# Changing a minibinder against a sugar isomerase domain

A single tryptophan, the only one in the target sequence, sits at the edge of a mostly helical site rich in leucine, valine and aromatic side chains. The target is the SIS domain of glutamine--fructose-6-phosphate aminotransferase [isomerizing] from Gloeobacter violaceus. Every structure and binding effect here is a model's presumably sensible estimate, and none is measured.

Target sequence: SSDLFADLERIYIIACGTSWHASLVGKYLIEELAGIPTEVNYASEFRYCPPPLNARTLVIGVSQSGETGDTNAALTAAKARGVRLLGITNRPESSLGALVGELIDTRAGMEIGVAATKTFTAQLVAFYLLALHLAHLRGT

Starting binder: MDKKLLKTILKRILKVLVKVFKKHGVDSELVQVVVALIKAIENNDEEQFDEQSDKIQKIVKRVSPKSSSRQQILISALKLLIKEFKLFLRK

This is the structural model for those sequences.
């Protein structure tokens, strides 16, 4: 929704494993297309050395299964700090889905007919579309 | 998702990476070969895609050890994206 993205100062993306690599591309897509400072953090780093967080911060959790323990723990900590939350997952019914108020469903929104989309590719597309959406909202 | 649309999106992501590479001073030879790779994708030229992809791997091996941490991260992102294109194009 538009309130989630209004007046954003900074984005933190929390990911592990292969989701980390997709998030790395996502960081650069958002910065280049929308101009919003974006950092990718390992979930453990975010939990134990949290960056400064405020009401104009968006934290994005990326997990294919939505059941990545470290990622969900970091999101729980972020939620306790009152920041805005967004999830990118193949499973909106997961624990991650229950933690965030809004999410991008990489399974339902990016399914292609015969050619099944791999998780990494689906996450790249999700970040590209998100970056375009953010750019549109900011007039860039 | 339509294969044509997915190919277009991945190509657009590559174009963004070229801009990022230039901003962060990534090796100019590497940038030129990535641009050639994008053209191979646009022309549906699988032979040129494979040729440019092989060139990128050779350049990356030479350049990556001498690159800054930021540049190494960017080069890593490129390698993963090319891997996805190879898997995607193999149908």
């Amino acid at each position: 929704s538009s309130d989630l993205f209004a007046d954003l100062e900074r984005i933190y993306i929390i990911a592990c494993g292969t989701s980390w690599h997709a998030s790395l591309v996502g960081k650069y897509l958002i910065e280049e297309l929308a101009g919003i400072p974006t950092e990718v953090n390992y979930a453990s780093e975010f939990r134990y050395c949290p960056p400064p967080l405020n009401a104009r911060t968006l934290v994005i959790g990326v997990s294919q299964s939505g059941e990545t323990g470290d990622t969900n723990a970091a999101l729980t900590a972020a939620k306790a700090r009152g920041v805005r939350l967004l999830g990118i997952t193949n499973r909106p019914e997961s624990s991650l889905g229950a933690l965030v108020g809004e999410l991008i469903d990489t399974r339902a929104g990016m399914e292609i007919g015969v050619a099944a989309t791999k998780t990494f590719t689906a996450q790249l597309v999700a970040f590209y579309l998100l970056a375009l959406h953010l750019a549109h909202l900011r007039g860039t | 998702m339509d294969k044509k649309l997915l190919k277009t999106i991945l190509k657009r992501i590559l174009k963004v990476l070229v801009k990022v590479f230039k901003k962060h001073g990534v090796d100019s030879e590497l940038v030129q070969v990535v641009v050639a790779l994008i053209k191979a994708i646009e022309n549906n030229d699988e032979e040129q895609f494979d040729e440019q992809s092989d060139k990128i791997q050779k350049i990356v091996k030479r350049v990556s050890p001498k690159s800054s941490s930021r540049q190494q991260i960017l080069i890593s992102a490129l390698k993963l994206l090319i891997k996805e294109f190879k898997l995607f194009l193999r149908k």

The 91-residue binder meets the target with helices 1 and 4. Each mutant is compared with the parent, the best design so far, and changes carry forward only where stated.

## Mutant 1: leucine in place of Ile9, tryptophan in place of Ile13, isoleucine in place of Leu74

In helix 1, Ile9 touches target Val125 and Tyr128, and Ile13 touches target Leu29, Leu124 and Tyr128. Leu74, in helix 4, meets target Tyr28. How do these nonpolar replacements fare?

Prediction: Predicted affinity falls sharply. The model cannot place the binder reliably. Tryptophan may be too large for the space among the target's leucines, though no change is tested alone.

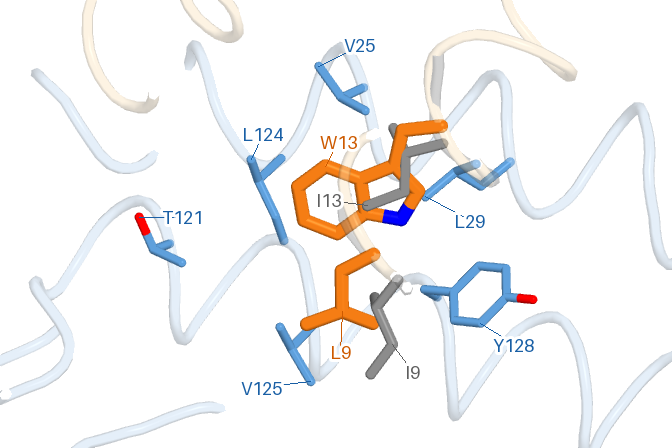
Trp13 and Leu9, overlaid on the parent's pose near target Leu29, Leu124 and Tyr128, with old side chains gray, new ones orange and target residues blue. The close-ups each come from a single predicted structure, whose polar contacts are dashed; only those that persist from model to model count as bonds in the text.

## Mutant 2: leucine in place of Arg70, histidine in place of Ile73, isoleucine in place of Leu74

Along helix 4, Arg70 grazes target Tyr28, Leu74 rests against it, and Ile73 meets target Leu24. What follows from changing all three?

Prediction: The set is predicted to be harmless. His73 lies against target Trp20, positions 70 and 74 keep their contacts, and binder Ile13 loses target Leu124. Gains and losses may balance.

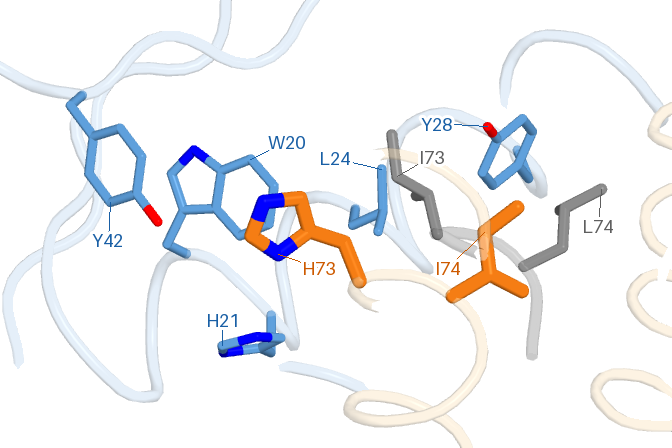
His73 and Ile74 beside target Trp20, Leu24 and Tyr28.

## Mutant 3: serine in place of Ala77

Ala77, in helix 4, only brushes target Val25. What does adding a hydroxyl do?

Prediction: Predicted affinity holds steady. Ser77 forms a hydrogen bond with target His21, which perhaps only repays the cost of taking the hydroxyl out of water.

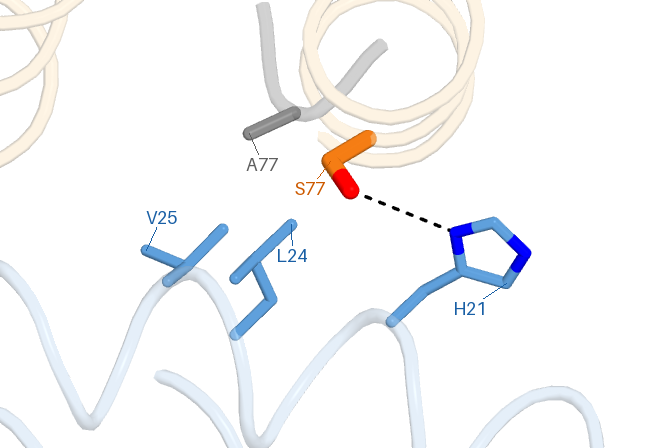
Ser77 with target His21, Leu24 and Val25.

## Mutant 4: phenylalanine in place of Arg70

Arg70 makes glancing contact with target Tyr28. How does an aromatic ring compare?

Prediction: This change is predicted to weaken binding. Phe70 touches the tyrosine just as lightly, so the contacts do not explain the loss.

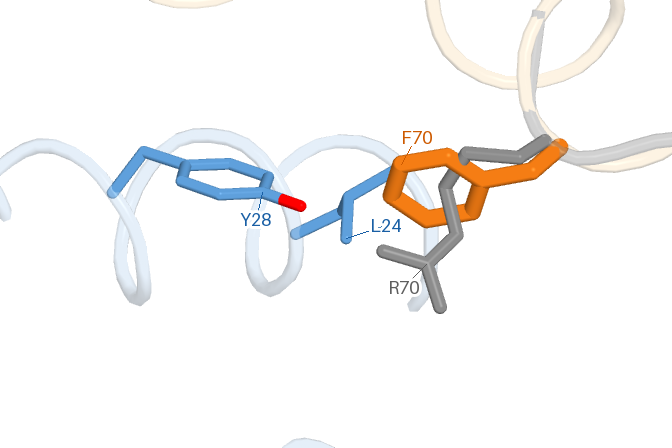
Phe70 near target Leu24 and Tyr28, with the parent overlaid on the mutant's pose.

## Mutant 5: asparagine in place of Ile9, serine in place of Ile13

The two isoleucines cover target Leu29, Leu124, Val125 and Tyr128. What happens with polar side chains here?

Prediction: The mutant is expected to be a much weaker binder. No dependable pose emerges. Small polar groups probably cannot cover this greasy patch, though the two changes are not separated.

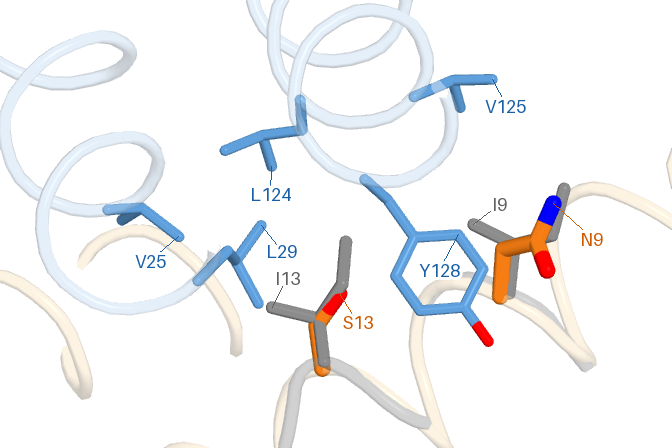
Asn9 and Ser13, overlaid on the parent's pose near target Leu29, Leu124, Val125 and Tyr128.

## Mutant 6: phenylalanine in place of Leu80

Leu80, in helix 4, sits against target His21 and Phe120. What is the effect of a ring beside these rings?

Prediction: Predicted affinity barely moves. Phe80 keeps both partners, and binder Leu10 picks up target Thr121. Either side chain seems to cover the spot adequately.

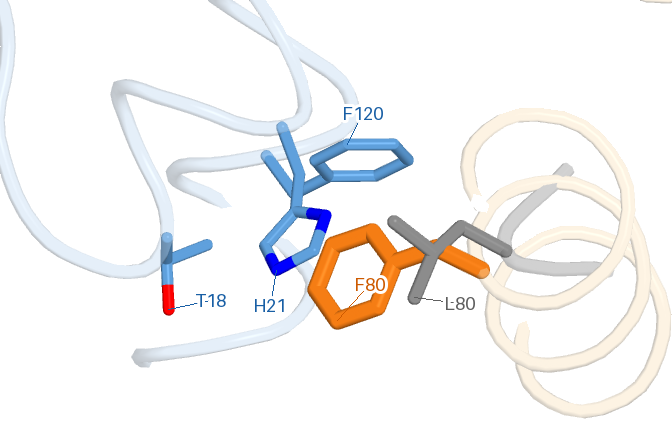
Phe80 beside target His21 and Phe120.

## Mutant 7: phenylalanine in place of Met1

Met1, in the binder's opening loop, skims target Met110, Glu111 and Val125. Does its identity matter?

Prediction: The change is predicted to be harmless. Phe1 settles against target Ile112, Val125 and Leu129, while binder His24 reaches target Tyr28. Contacts from a mobile chain end may be worth little.

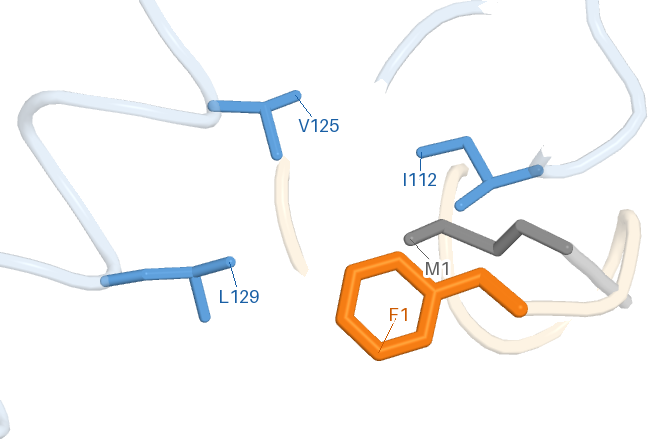
Phe1 with target Ile112, Val125 and Leu129, with the parent overlaid on the mutant's pose.

## Mutant 8: threonine in place of Arg70

Arg70 lies just within reach of target Tyr28. How does a short, uncharged residue do?

Prediction: Predicted affinity stays level. Thr70 also grazes the tyrosine, and binder Leu81 gains target Leu124. The positive charge appears dispensable.

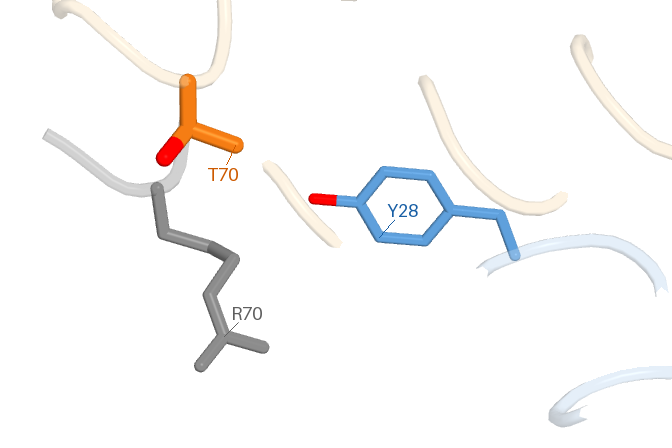
Thr70 near target Tyr28.

## Mutant 9: asparagine in place of Ala77, tryptophan in place of Glu84

Ala77 brushes target Val25. Farther along helix 4, Glu84 leans on target Phe120 and hydrogen-bonds to target Thr121. What do larger side chains bring?

Prediction: Predicted affinity decreases greatly. Asn77 bonds to the backbone of target His21 and touches target Val25 and Phe120, while Trp84 meets Thr121 without a hydrogen bond. Binder His24, Leu81 and Phe88 gain contacts, but Ile13 loses target Leu124. The missing bond or added bulk at either position could outweigh the gains.

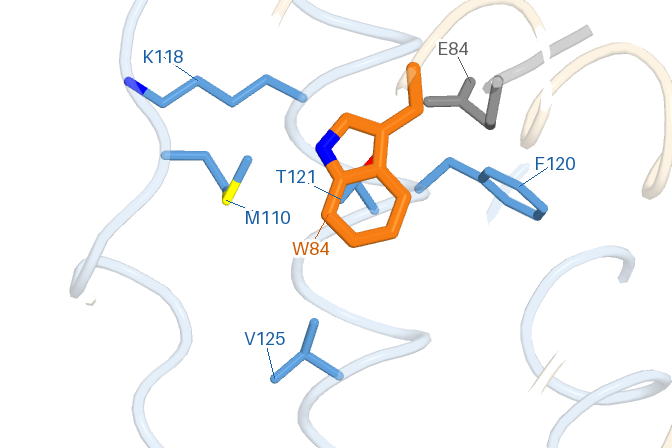
Trp84 among target Lys118, Phe120 and Thr121.

## Mutant 10: lysine in place of Met1, leucine in place of Ile9

Met1 skims target Met110, Glu111 and Val125, while Ile9 contacts target Val125 and Tyr128. How does this pair fare?

Prediction: Binding is expected to be about the same. Lys1 has no lasting contact, Leu9 keeps only Tyr128, and binder His24 meets target Tyr28. With Leu9 tolerated here and Ile74 in mutant 2, Trp13 becomes the likeliest cause of mutant 1's result.

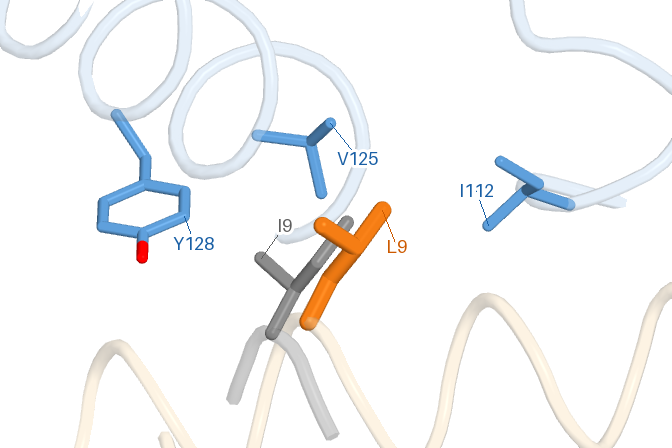
Leu9 near target Val125 and Tyr128.

## Mutant 11: arginine in place of Lys23, isoleucine in place of Leu74, serine in place of Glu84

Lys23, in helix 1, forms a salt bridge with target Glu32. Leu74 meets target Tyr28, and Glu84 engages target Phe120 and Thr121. What is the combined effect?

Prediction: Predicted affinity is essentially unchanged. Arg23 keeps the bridge and Ile74 the tyrosine contact. Ser84 loses Phe120 but still bonds to Thr121, suggesting that this bond matters more than length or charge.

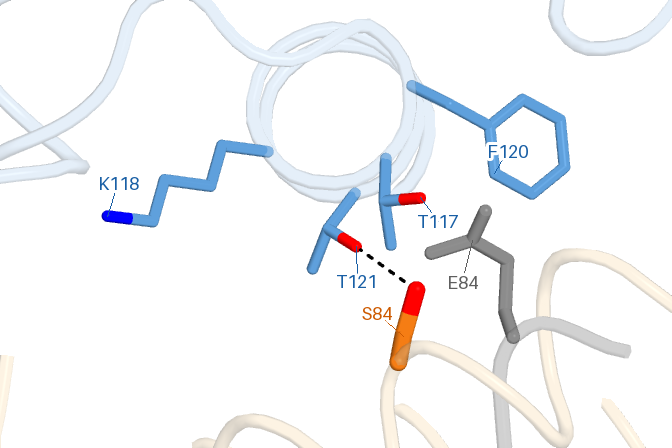
Ser84 near target Phe120 and Thr121.

## Mutant 12: tyrosine in place of Leu80

Leu80 contacts target His21 and Phe120. How does a ring bearing a hydroxyl compare?

Prediction: Tyrosine is predicted to be harmless. It keeps both contacts, as phenylalanine does, so the position seems to accept varied large side chains.

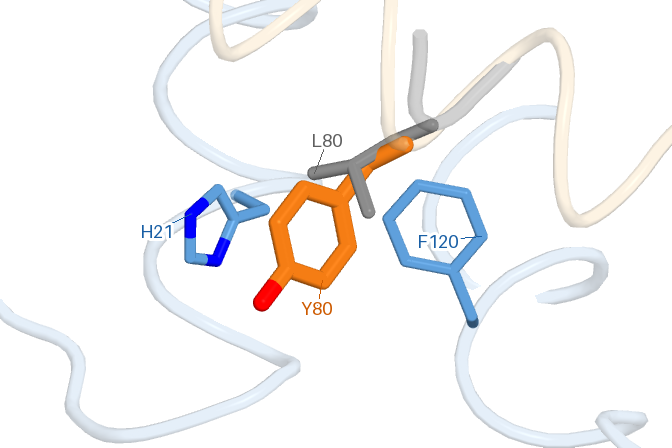
Tyr80 beside target His21 and Phe120.

## Mutant 13: methionine in place of Leu17, arginine in place of Lys23

In helix 1, Leu17 has no persistent target contact, and Lys23 pairs with target Glu32. What do these conservative changes do?

Prediction: Together they are predicted to strengthen binding, and this mutant becomes the parent. Met17 just reaches target Val25, and Arg23 retains the bridge. Flexible methionine may fit the interface better, but its contribution is not isolated.

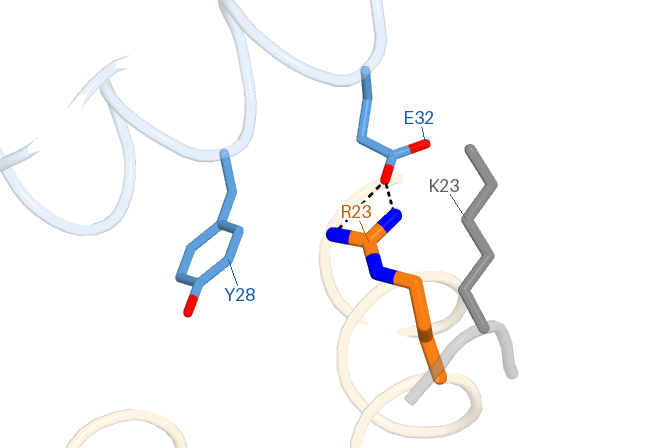
Arg23 with target Tyr28 and Glu32.

## Mutant 14: asparagine in place of Met1, histidine in place of Ser76, threonine in place of Leu87

Met1 now rests on target Val125. In helix 4, Ser76 grazes target His21, and Leu87 has no stable partner. How does this polar set behave?

Prediction: Predicted affinity neither rises nor falls appreciably. Asn1 loses contact, His76 lies against His21, Thr87 brushes target Lys118, and binder Asp2 meets target Ile112. These exchanges may be too peripheral to matter.

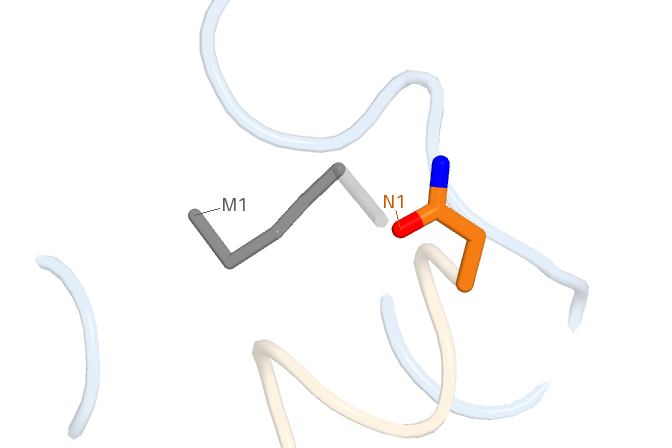
Asn1, with the parent overlaid on the mutant's pose and no target residue near enough to draw.

## Mutant 15: asparagine in place of Lys3, histidine in place of Ile73, serine in place of Ala77

Lys3, in helix 1, makes no regular target contact. Ile73 touches target Trp20 and Leu24, and Ala77 skims target Leu24 and Val25. What happens on this parent?

Prediction: Predicted affinity increases, and all three changes carry forward. Asn3 grazes target Ile112 and Gly113, His73 keeps Trp20, and Ser77 lightly touches target His21, Leu24, Val25 and Phe120. His73 and Ser77 bring no gain in earlier mutants, so Asn3, the combination or the different parent may be responsible.

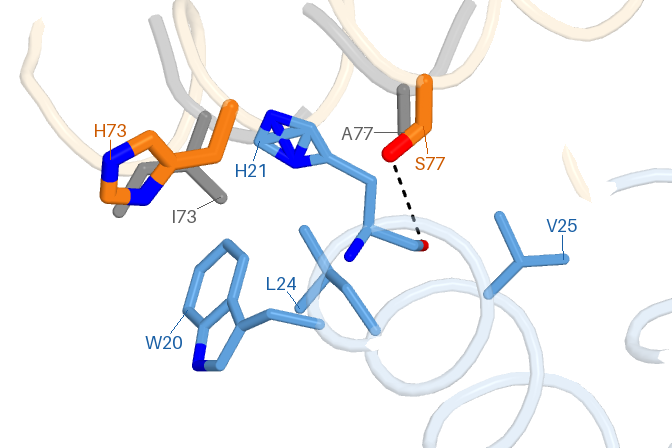
His73 and Ser77 with target Trp20, His21, Leu24 and Val25.

## Mutant 16: alanine in place of Val20

Binder Val20, in helix 1, presses on target Tyr28. What does trimming it do?

Prediction: The mutant is expected to be a stronger binder and becomes the parent. Ala20 still touches Tyr28, which binder Val16 now reaches too. Binder Lys19 meets target Glu32, while Arg23 gives up that bridge and moves near the like-charged target Lys27. The smaller side chain may let the helix settle closer.

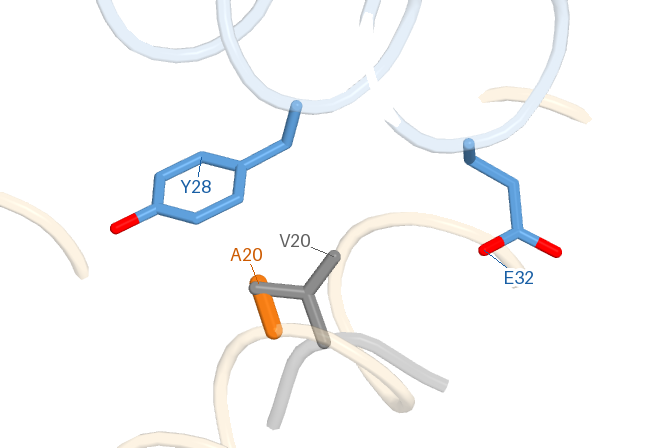
Ala20 beside target Tyr28 and Glu32.

## Mutant 17: threonine in place of Ser76

Ser76 has slight contact with target His21. What does an extra methyl group do?

Prediction: Predicted affinity remains much the same. Thr76 makes fuller contact with His21, as histidine does in mutant 14, but that contact seems to add little.

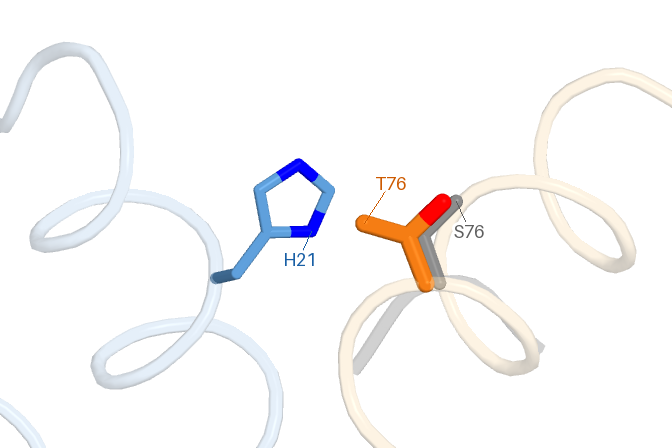
Thr76 next to target His21.

## Mutant 18: histidine in place of Leu6, phenylalanine in place of Arg23, glutamine in place of Lys91

Leu6, in helix 1, rests on target Thr121. Arg23 now bridges to target Glu31, close to target Lys27, and terminal Lys91 has no settled contact. How do these changes combine?

Prediction: They are predicted to be very harmful. His6 and Phe23 both disengage, while Gln91 brushes target Val114 and Lys118. New contacts from binder Leu81 and Glu84 do not compensate. Losing the leucine's packing, the salt bridge or both is the likely cause.

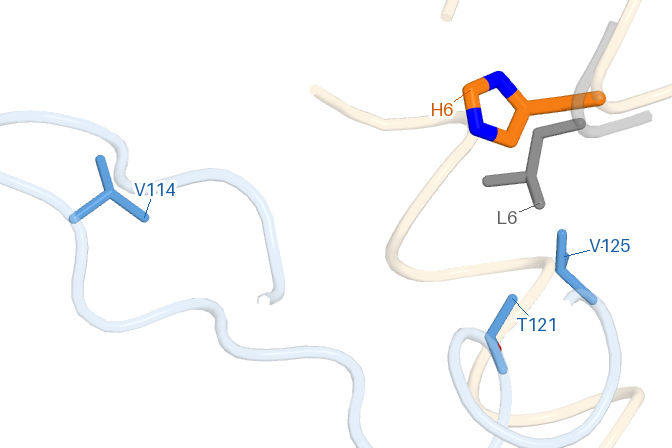
His6 near target Val114, Thr121 and Val125.

## Mutant 19: isoleucine in place of Val16, glutamine in place of Arg70, isoleucine in place of Leu87

Val16, in helix 1, touches target Tyr28, Leu29 and Glu32. Arg70 lies on target Leu24, near Lys27, and hydrogen-bonds to Tyr28. Leu87 grazes target Lys118. What results?

Prediction: Predicted affinity shows no clear shift. Ile16 adds target Leu33, Gln70 keeps only the hydrogen bond, and Ile87 loses contact. Binder Arg12 bonds to target Tyr128. Relief of charge repulsion and new contacts may offset the lost packing.

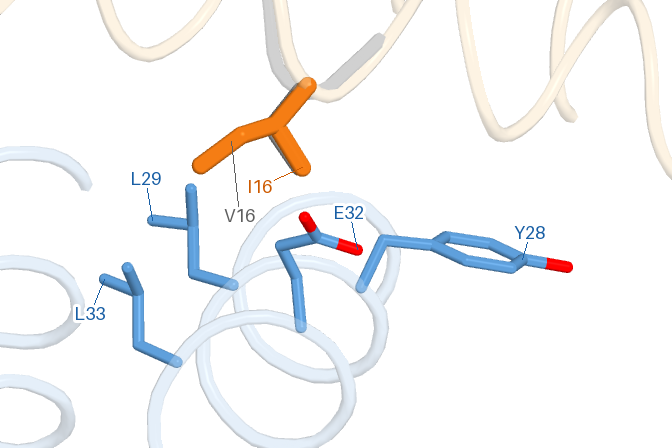
Ile16 with target Tyr28, Leu29, Glu32 and Leu33.

## The resulting design

Mutant 16 is the best overall, carrying Asn3, Met17, Ala20, Arg23, His73 and Ser77. Its predicted affinity is far above that of the starting binder, and its interface is modelled with confidence.

Final binder: MDNKLLKTILKRILKVMVKAFKRHGVDSELVQVVVALIKAIENNDEEQFDEQSDKIQKIVKRVSPKSSSRQQHLISSLKLLIKEFKLFLRK

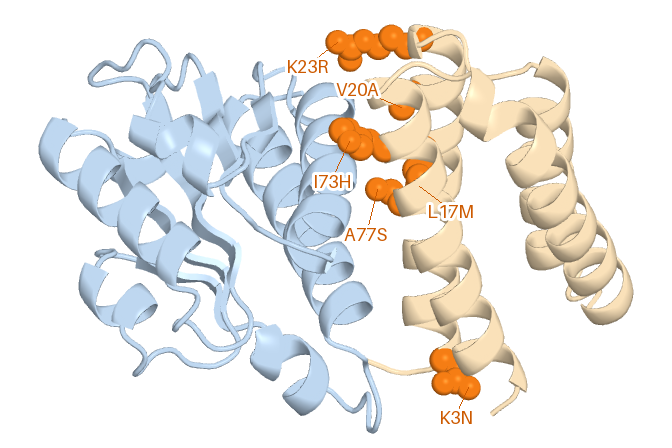
The final complex, with the target pale blue, the binder pale orange and side chains that differ from the start as orange spheres.

## What this target wants

The predictions favor medium-sized aliphatic side chains at binder positions 6, 9, 13 and 16, covering target Leu29, Thr121, Leu124, Val125 and Tyr128. They prefer alanine to valine at 20, against target Tyr28, and favor Met17 together with Arg23. Positive residues at binder 19 and 23 pair with target Glu32 and Glu31.

On helix 4, the predictions favor leucine or isoleucine at 74 against target Tyr28, leucine or an aromatic ring at 80 against target His21 and Phe120, and a hydrogen-bonding partner for target Thr121 at 84. His73 on target Trp20 and a small Ser77 beside target His21 are favored in combination with Asn3. Binder positions 1, 76 and 87 appear permissive.

The predictions argue against phenylalanine at 70 and against sets of changes that put tryptophan at 13, make 9 and 13 polar, combine Asn77 with Trp84, or replace both Leu6 and Arg23. Extra contacts alone do not reliably raise predicted affinity.